The target was ribosomal protein S18-alanine N-acetyltransferase, an enzyme that acetylates the N terminus of a ribosomal protein. Its binding site, as modelled with an 81-residue minibinder, combined exposed hydrophobic side chains, several acidic groups and an arginine-rich stretch.

Target sequence: METFRIRLARTDDIPALAAIDAECFSEPWSESGFADFLSGDSAVCAVAEEDGQVVGYAGMLVSFGDGDITNIAVTAGYRRRGIASGLIRGLKRTPGVTRLFLEVRESNAGARALYEREGFVIDGRRRNFYSHPREDAVLMSLCCGGNGDTLCCPDGQQ

Starting binder sequence: MSRAERVARAEELVRDYRSKEYTPHQAFLMAVVLIKRLERLAGISPDADGEPFNIDPRSPKGAIEDLEERIDELLEILRSQ

The predicted pose of the binder on its target:
């Protein structure tokens, strides 16, 4: 039984988004950064809400059937409750999206396992993608809407 | 996808990106995503030798002009395959 709700972000969520970001990342986006992101035509942002409180979010940029996930975060006290999975499933339901793409730190075994359970596969690695600390990224993708017309392929286009 | 189909898709993506007005932050994010998509179309291995181009949207390491130059470079790579 889920105790949280997934919905699209609204502009009045921006202070909560920035607060979560400041908790989770060494280089957080500001409120103006979130406002700017949310105002873009390609931006999709899901939030997780529990008891009226935004406790997580996931953002992506979508065009031509591809969604590139730019941000996923869940506040520390609410992790391991299926919230990140719920956010990903919310993004999968975006109209017109057939593939999702993300990067994740090589060392983040928990997130990698979660993404694999959600159906993501590893496409490769990018050396020294992250800083603070310097670390490789694992590149992952998911075919999410493609009944008979998916282009998800580990080695690119076929 | 054939080579011709990949080139056509890449040109469409670049045309779409360049046809829109963005704030500076939006332009940066859209250019980063576009570069990733062009790399996928070109079949460029992230592990390949050469100088890595860091496109982490949280830690940008270049001016928008550098990203635009990379976009043009990727288009040329695709056209020459």
């Amino acid at each position: 039984m889920e105790t949280f709700r997934i919905r699209l972000a609204r502009t009045d969520d921006i202070p909560a988004l920035a607060a979560i970001d400041a908790e989770c990342f060494s280089e957080p986006w500001s409120e103006s950064g979130f406002a700017d992101f949310l105002s873009g035509d390609s931006a999709v942002c899901a939030v997780a809400e529990e008891d009226g409180q935004v406790v997580g979010y996931a953002g992506m940029l979508v065009s031509f059937g591809d969604g590139d996930i730019t941000n996923i975060a869940v506040t520390a006290g609410y992790r391991r409750r299926g919230i990140a999975s719920g956010l990903i499933r919310g993004l999968k339901r975006t109209p017109g999206v057939t593939r999702l793409f993300l990067e994740v730190r090589e060392s983040n075994a928990g997130a990698r396992a979660l993404y694999e359970r959600e159906g993501f596969v590893i496409d490769g690695r990018r050396r020294n993608f992250y800083s603070h600390p310097r670390e490789d990224a694992v590149l992952m993708s998911l075919c999410c809407g493609g009944n008979g017309d998916t282009l998800c392929c580990p080695d690119g286009q076929q | 996808m054939s080579r011709a189909e990949r080139v056509a898709r890449a040109e469409e993506l670049v045309r779409d990106y360049r046809s829109k007005e963005y704030t500076p932050h939006q332009a940066f994010l859209m250019a980063v995503v576009l570069i990733k998509r062009l790399e996928r179309l070109a079949g460029i291995s992230p592990d390949a030798d050469g100088e890595p181009f860091n496109i982490d949207p949280r830690s940008p390491k270049g001016a928008i002009e550098d990203l635009e130059e990379r976009i043009d470079e990727l288009l040329e790579i695709l056209r020459s395959q």

The binder's second helix ran across target W29, D36, L61, D68 and E103, while its first helix rested on target F64. The long loop after the second helix reached target R126, F129, D21 and E27. All structures and binding outcomes described here were computational predictions rather than measurements. Replacements always refer to the binder, and each mutant was built from and compared with the working design, meaning the best one up to that point.

## Q26E/P52V/D56S/R58V

With Q26E/P52V/D56S/R58V, the complex was predicted to be less stable than that of the starting design. Binder Q26 had hydrogen-bonded to target S39 and the backbone of D36, whereas glutamate set a negative charge beside that aspartate. Binder R58 had formed a salt bridge with target D21 and contacted F25 and E27, none of which valine retained. S56 lost target F129, V52 made no lasting contact, and the binder shifted. Charge repulsion and a detached loop were both plausible causes.

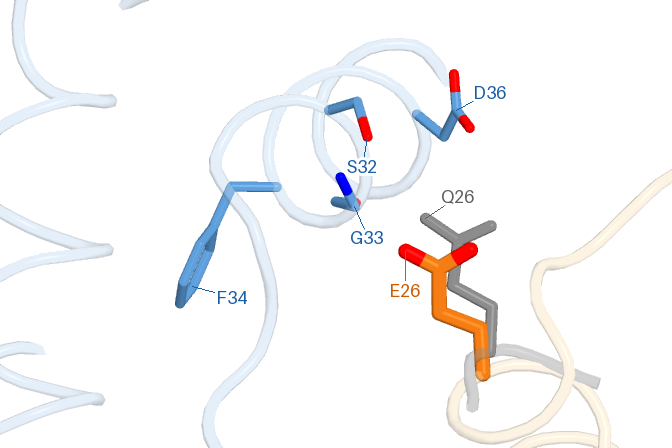
Q26E near target S32, G33, F34 and D36, with the old binder overlaid on the new pose; the old side chain is gray, the new one orange and target residues blue. These views use one predicted model apiece and draw its polar contacts as dashes; the discussion ignores those that don't recur across predictions.

## S45Y

The modelled interaction with the target benefited from S45Y. Serine at this loop position had made no consistent contact, while tyrosine packed against target L139. The larger aromatic side chain probably covered hydrophobic surface that serine could not reach. This mutant became the working design.

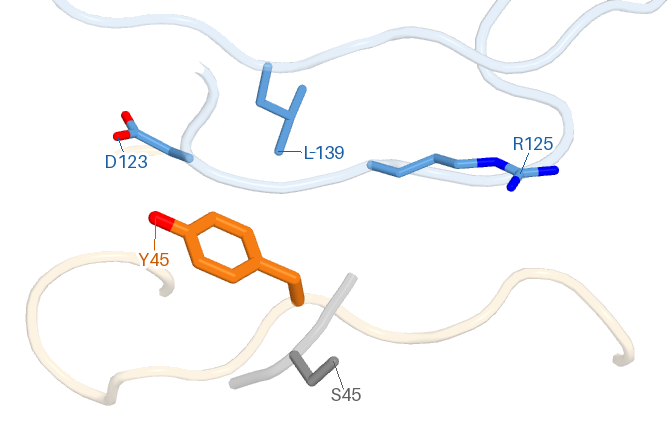
S45Y beside target D123, R125 and L139.

## D16N/K36Y/R37M/A48I

With D16N/K36Y/R37M/A48I in place, the binder was predicted to underperform the working design by a wide margin. Binder R37 had paired with target D68 and hydrogen-bonded to S63 and the backbones of L61, S63 and D66. Methionine only lay against L61 and D68. Y36 traded a salt bridge with target E103 for packing on F101 and L139, N16 lost F64, I48 lost R127, and the pose moved. Removing two positive charges that faced acidic residues was the likeliest cause, although neither replacement was tested alone.

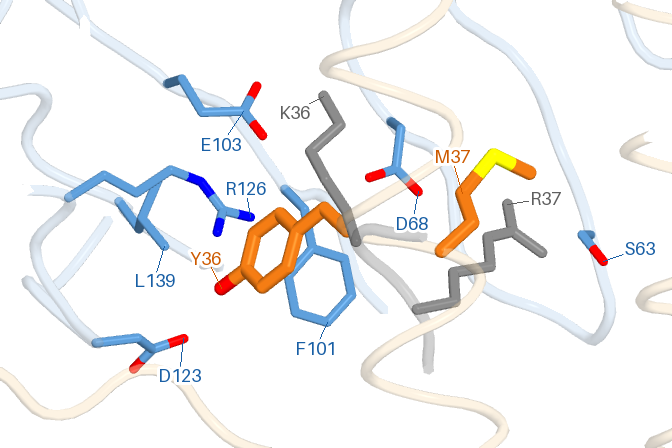
R37M and K36Y among target S63, D68, F101, E103, R126 and L139.

## Y45H/A48P/D49S/R58W

The complex carrying Y45H/A48P/D49S/R58W was computed to be far less stable. H45 gave up the tyrosine's contact with target L139, and P48 no longer met R127; position 49 had no steady partner before or after. W58 settled on target Y130 as the binder shifted, abandoning D21, F25 and E27. An aromatic ring could not reproduce arginine's charge pairing, which may have compounded the loss at position 45.

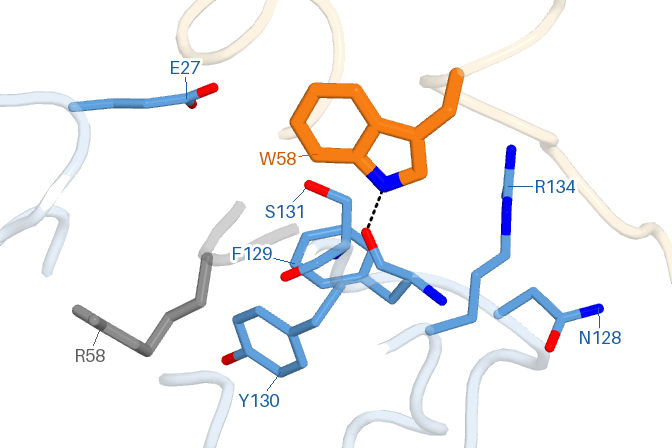
R58W near target E27, F129, Y130 and R134, with the old binder overlaid on the new pose.

## T23R/H25Q/E39R/A48L

The predicted interaction suffered severely in the T23R/H25Q/E39R/A48L variant. Binder E39 had formed a salt bridge with target R126, so arginine there brought two positive charges together. Q25 moved from target W29 and G33 to D36, and L48 only grazed R127. R23 replaced a hydrogen bond to target D36 with a salt bridge, but binder Q26 lost its hold on D36 and S39. The new ion pair evidently did not offset the other changes.

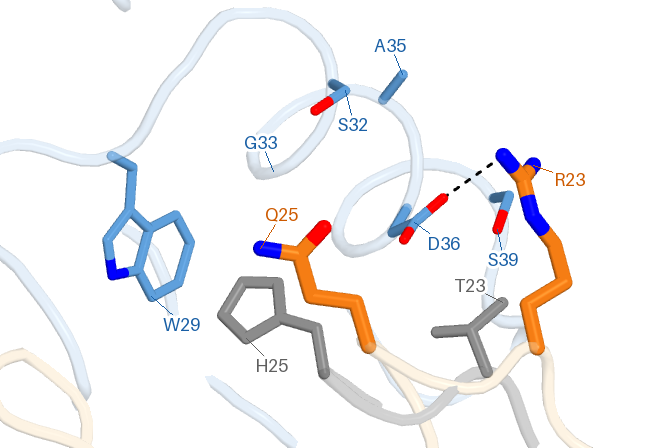
H25Q and T23R near target W29, G33, D36 and S39.

## L13V

With L13V, the binder was expected to match the working design, which was retained. Valine packed against target F64 as leucine had, suggesting that a smaller hydrophobic side chain sufficed in this part of the first helix. Binder R37 also switched its salt bridge from target D68 to D66.

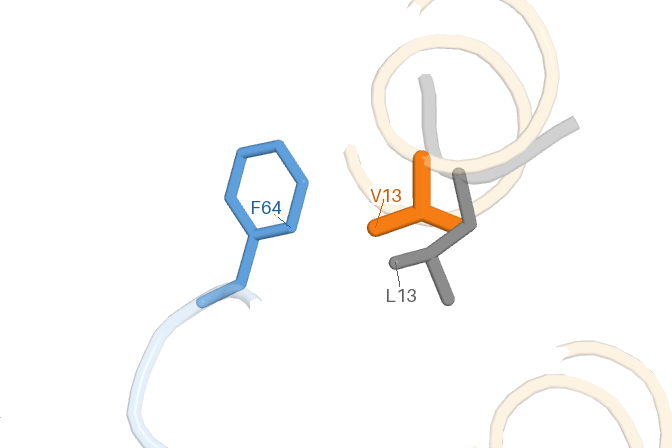
L13V beside target F64.

## E12A/Q26M

Once the binder acquired E12A/Q26M, the modelled complex became more stable. M26 gave up glutamine's hydrogen bonds but stayed against target D36 and reached F37, while binder L29 gained contacts with F37 and L61. A12 still touched target F64, now joined by binder R9. More continuous hydrophobic packing may have outweighed the lost hydrogen bonds, though the two contributions were not separated. Both replacements entered the working design.

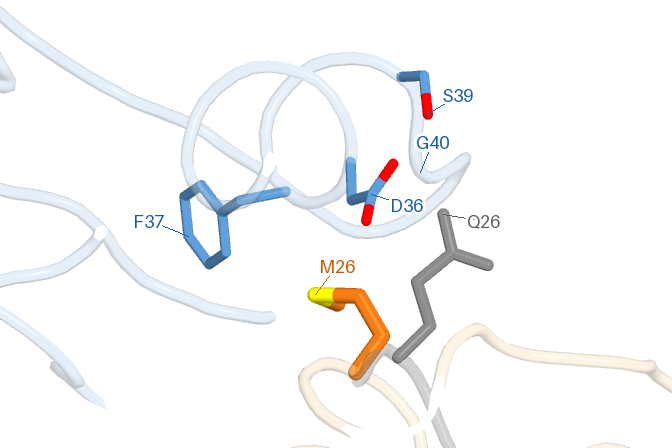
Q26M near target D36, F37, S39 and G40.

## R9Y/A12E/K36G/R58Y

The interaction between the target and the R9Y/A12E/K36G/R58Y variant was predicted to suffer. Y9 kept target F64 and added a hydrogen bond to S63, but E12 lost F64. G36 removed the salt bridge to target E103 and, as a glycine, may have loosened the second helix. Y58 merely brushed target H132 instead of engaging D21, F25 and E27. As with the earlier replacements of R58, the pose shifted.

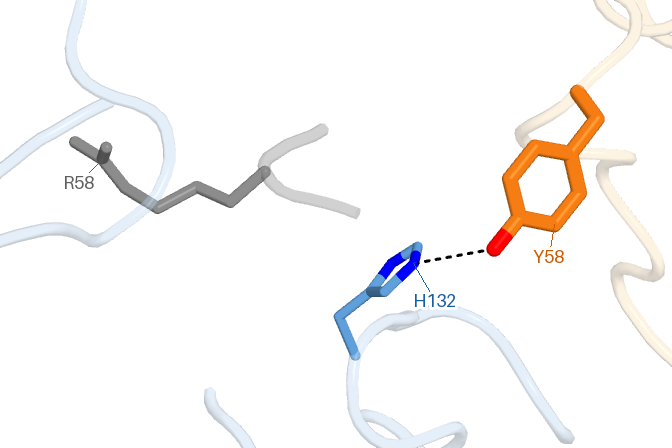
R58Y near target H132, with the old binder overlaid on the new pose.

## S2T/H25F

With S2T/H25F in place, the binder appeared in the model to equal the working design, and neither replacement was kept. Position 2 made no lasting contact with either side chain. Phenylalanine lay against target W29 and G33 just as histidine had, so either flat ring seemed to suit this spot.

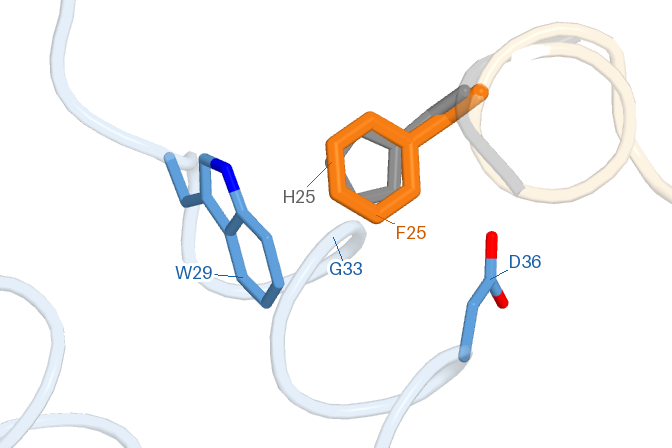
H25F beside target W29, G33 and D36.

## R9H/M26Q/E39Q/K61Y

Introducing R9H/M26Q/E39Q/K61Y lowered the predicted stability of the complex. Q26 recovered its hydrogen bonds to target D36 and S39, but both it and binder L29 lost F37, and the pose changed. Q39 reduced the salt bridge with target R126 to a hydrogen bond. H9 stayed on target F64, and Y61 lost only a marginal contact. The result was consistent with a preference for hydrophobic packing at position 26 and negative charge at position 39, without establishing either.

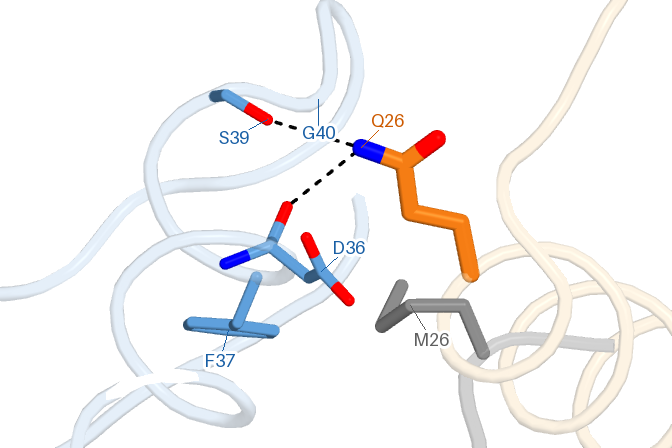
M26Q near target D36, F37, S39 and G40.

## E51A

The computed interaction was essentially unaffected by E51A. Neither glutamate nor alanine at this loop position held a steady contact with the target, so there was probably little to gain or lose. The working design kept E51.

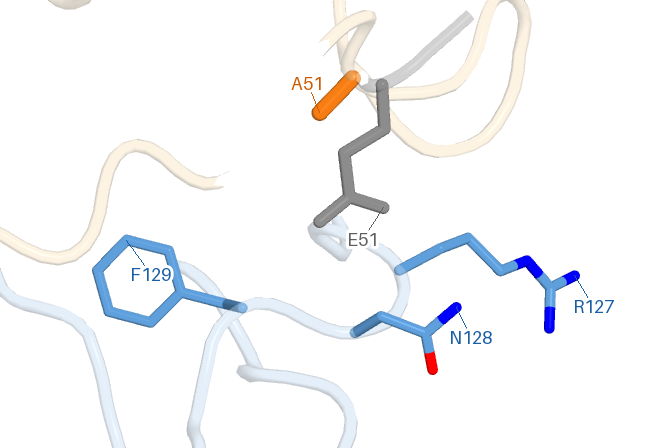
E51A near target R127, N128 and F129.

## P46F/D49A

With P46F/D49A, the binder was predicted to fall short of the working design. Binder P46 had rested against target R126 and L139, and the larger phenylalanine kept neither contact. A49 lost only a faint contact with target R127. Proline's compact, rigid ring may have held the loop in a shape that fitted this surface.

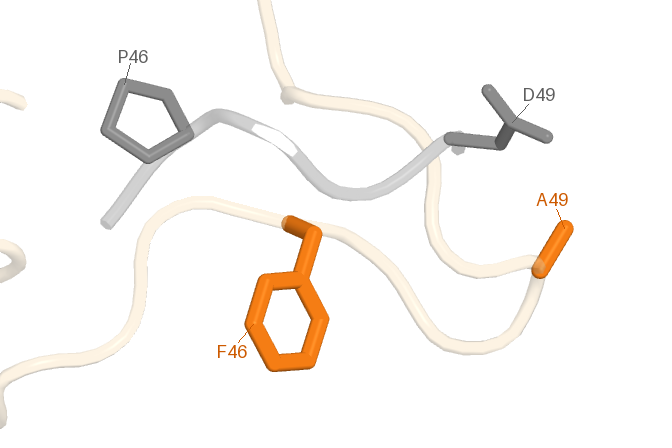
P46F and D49A with the old binder overlaid on the new pose and no target residue close enough to be drawn.

## L13A/E39D/E51N/S59I

The L13A/E39D/E51N/S59I complex was predicted to be much less stable. A13 scarcely reached target F64, unlike leucine or valine. I59 lacked the hydroxyl group of serine and lost its hydrogen bonds to target E27 and S131. D39 preserved the salt bridge with target R126, and N51 gained packing and a backbone hydrogen bond with F129, although binder D56 lost that residue. The contacts pointed mainly to positions 13 and 59, but neither was isolated.

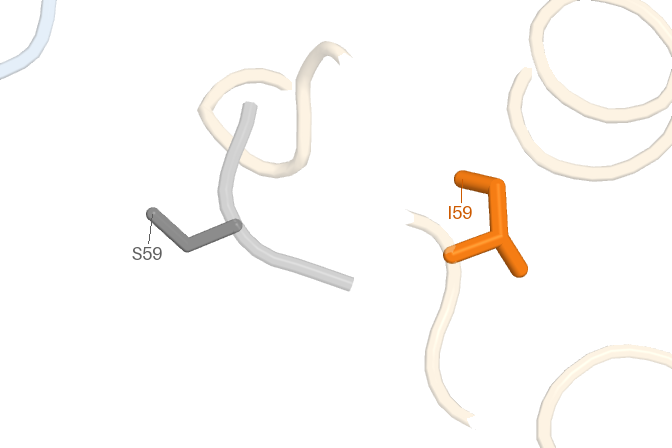
S59I with the old binder overlaid on the new pose and no target residue close enough to be drawn.

## A48N

The predicted interaction changed little in the A48N variant. Alanine had no steady contact in the working design, whereas asparagine hydrogen-bonded to target R126 and the backbones of R127 and F129, and packed against N128. The contacts did not explain the lack of gain, although polar groups must shed water to form such bonds. The mutant was not adopted.

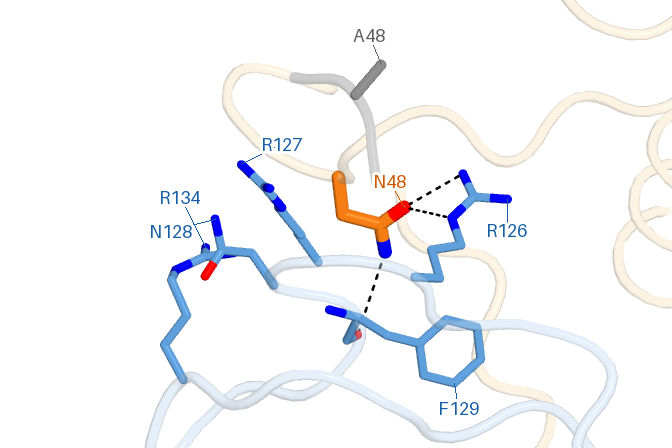
A48N among target R126, R127, N128, F129 and R134, with the old binder overlaid on the new pose.

## D16N/H25F/F28K/A48N

With D16N/H25F/F28K/A48N in place, the binder was predicted to outbind the working design, and it took over that role. N48 again engaged target R126 through F129, and F25 lay on W29 and G33. Binder R37 gained hydrogen bonds to target S63 and the D66 backbone, and P46 gained a backbone hydrogen bond to R126. Positions 16 and 28 had no steady target contact before or after. Because A48N alone and S2T/H25F had been neutral, the gain may have come from those two positions indirectly or from the combination.

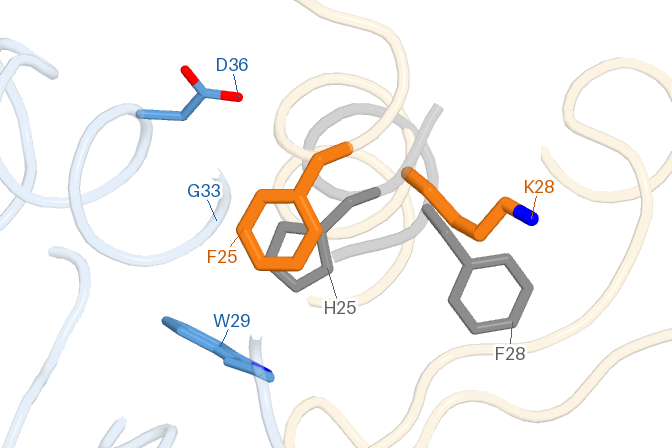
H25F and F28K near target W29, G33 and D36.

## E39F/D47S

Adding E39F/D47S gave a less stable complex in the prediction. F39 lost the salt bridge with target R126 and found no other partner. S47 lost both a salt bridge with target R127 and a hydrogen bond to N128. Two acidic groups were thus withdrawn from the target's arginine-rich stretch, and this mutant could not show which mattered more.

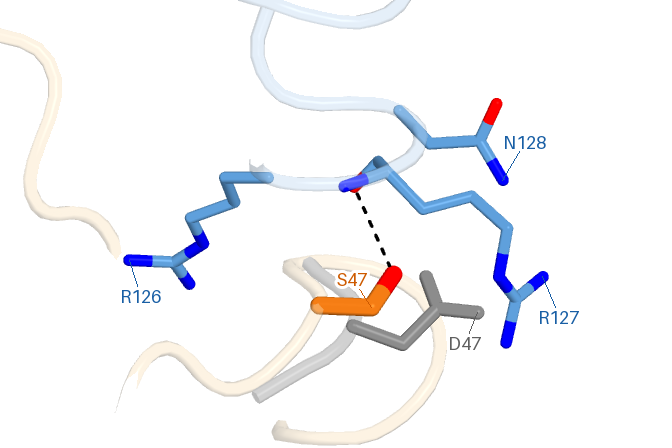
D47S near target R126, R127 and N128.

## D47S

The modelled interaction was about the same with D47S alone. Serine again lost the bonds to target R127 and N128, and binder N48 lost part of its hold, while binder D49 picked up a hydrogen bond to N128. The salt bridge at position 47 therefore seemed dispensable, implicating E39F in the preceding decline. The working design retained D47.

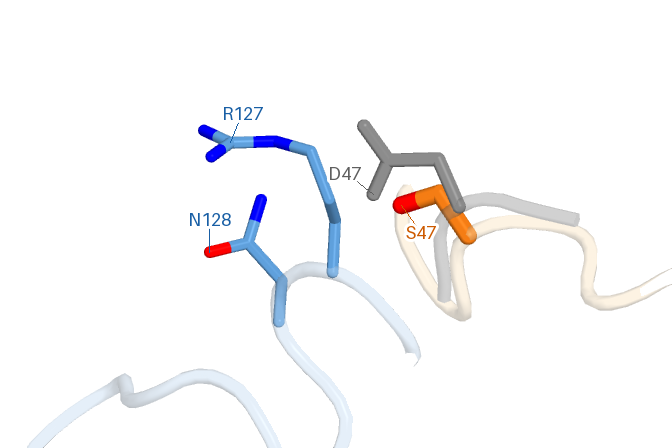
D47S beside target R127 and N128.

## M1S

With M1S, the binder was computed to be on a par with the working design, and the replacement was not kept. Methionine had only grazed target Q158, and serine made no lasting contact. The binder's N terminus apparently contributed little.

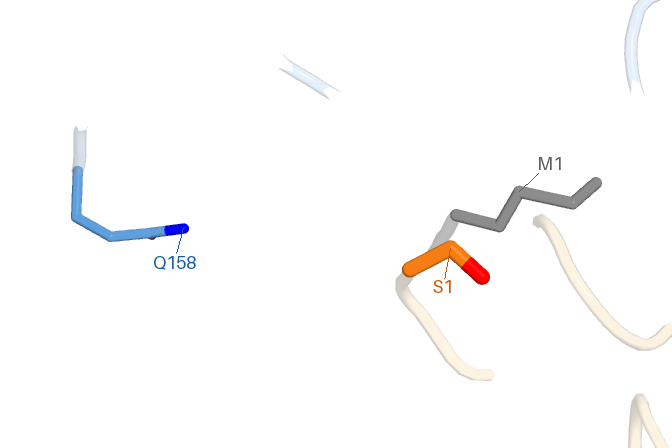
M1S near target Q158.

## Overall design and requirements of the target

The best design carried E12A/D16N/H25F/Q26M/F28K/S45Y/A48N. It was predicted to bind far better than the starting design, and its interface was modelled with confidence.

Final binder sequence: MSRAERVARAEALVRNYRSKEYTPFMAKLMAVVLIKRLERLAGIYPDNDGEPFNIDPRSPKGAIEDLEERIDELLEILRSQ

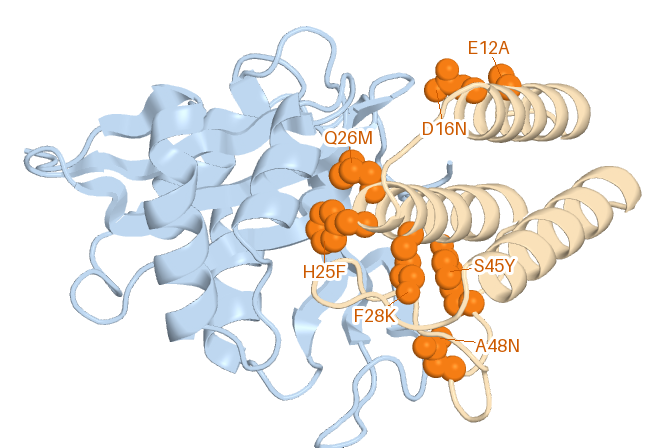
The final complex, with the target in pale blue, the binder in pale orange and side chains that differ from the start as orange spheres.

The predictions favored a second helix that was hydrophobic at one end and charged at the other. It presented a flat ring at position 25 to target W29, and nonpolar side chains at 26, 29, 30 and 33 to target F37 and L61. Binder K36, R37 and R40 then met target E103 and D68, and binder E39 met R126. On the first helix, leucine or valine at 13 suited target F64. In the loop, the predictions favored tyrosine at 45 against target L139, proline at 46, arginine at 58 for target D21 and F25, and serine at 59 for E27. Of these, only Y45 produced a predicted gain as a single replacement; the other preferences rested on neutral swaps, combined mutants or contacts alone.

Changes to avoid, judging from the mutants predicted to bind less well, were negative charge beside target D36, positive or nonpolar side chains at position 39 opposite R126, loss of the basic residues at 36, 37 or 58, and alanine at 13. Binder positions 1, 2, 47 and 51 tolerated the replacements tried, and extra polar contacts at 48 were not enough alone to improve predicted binding.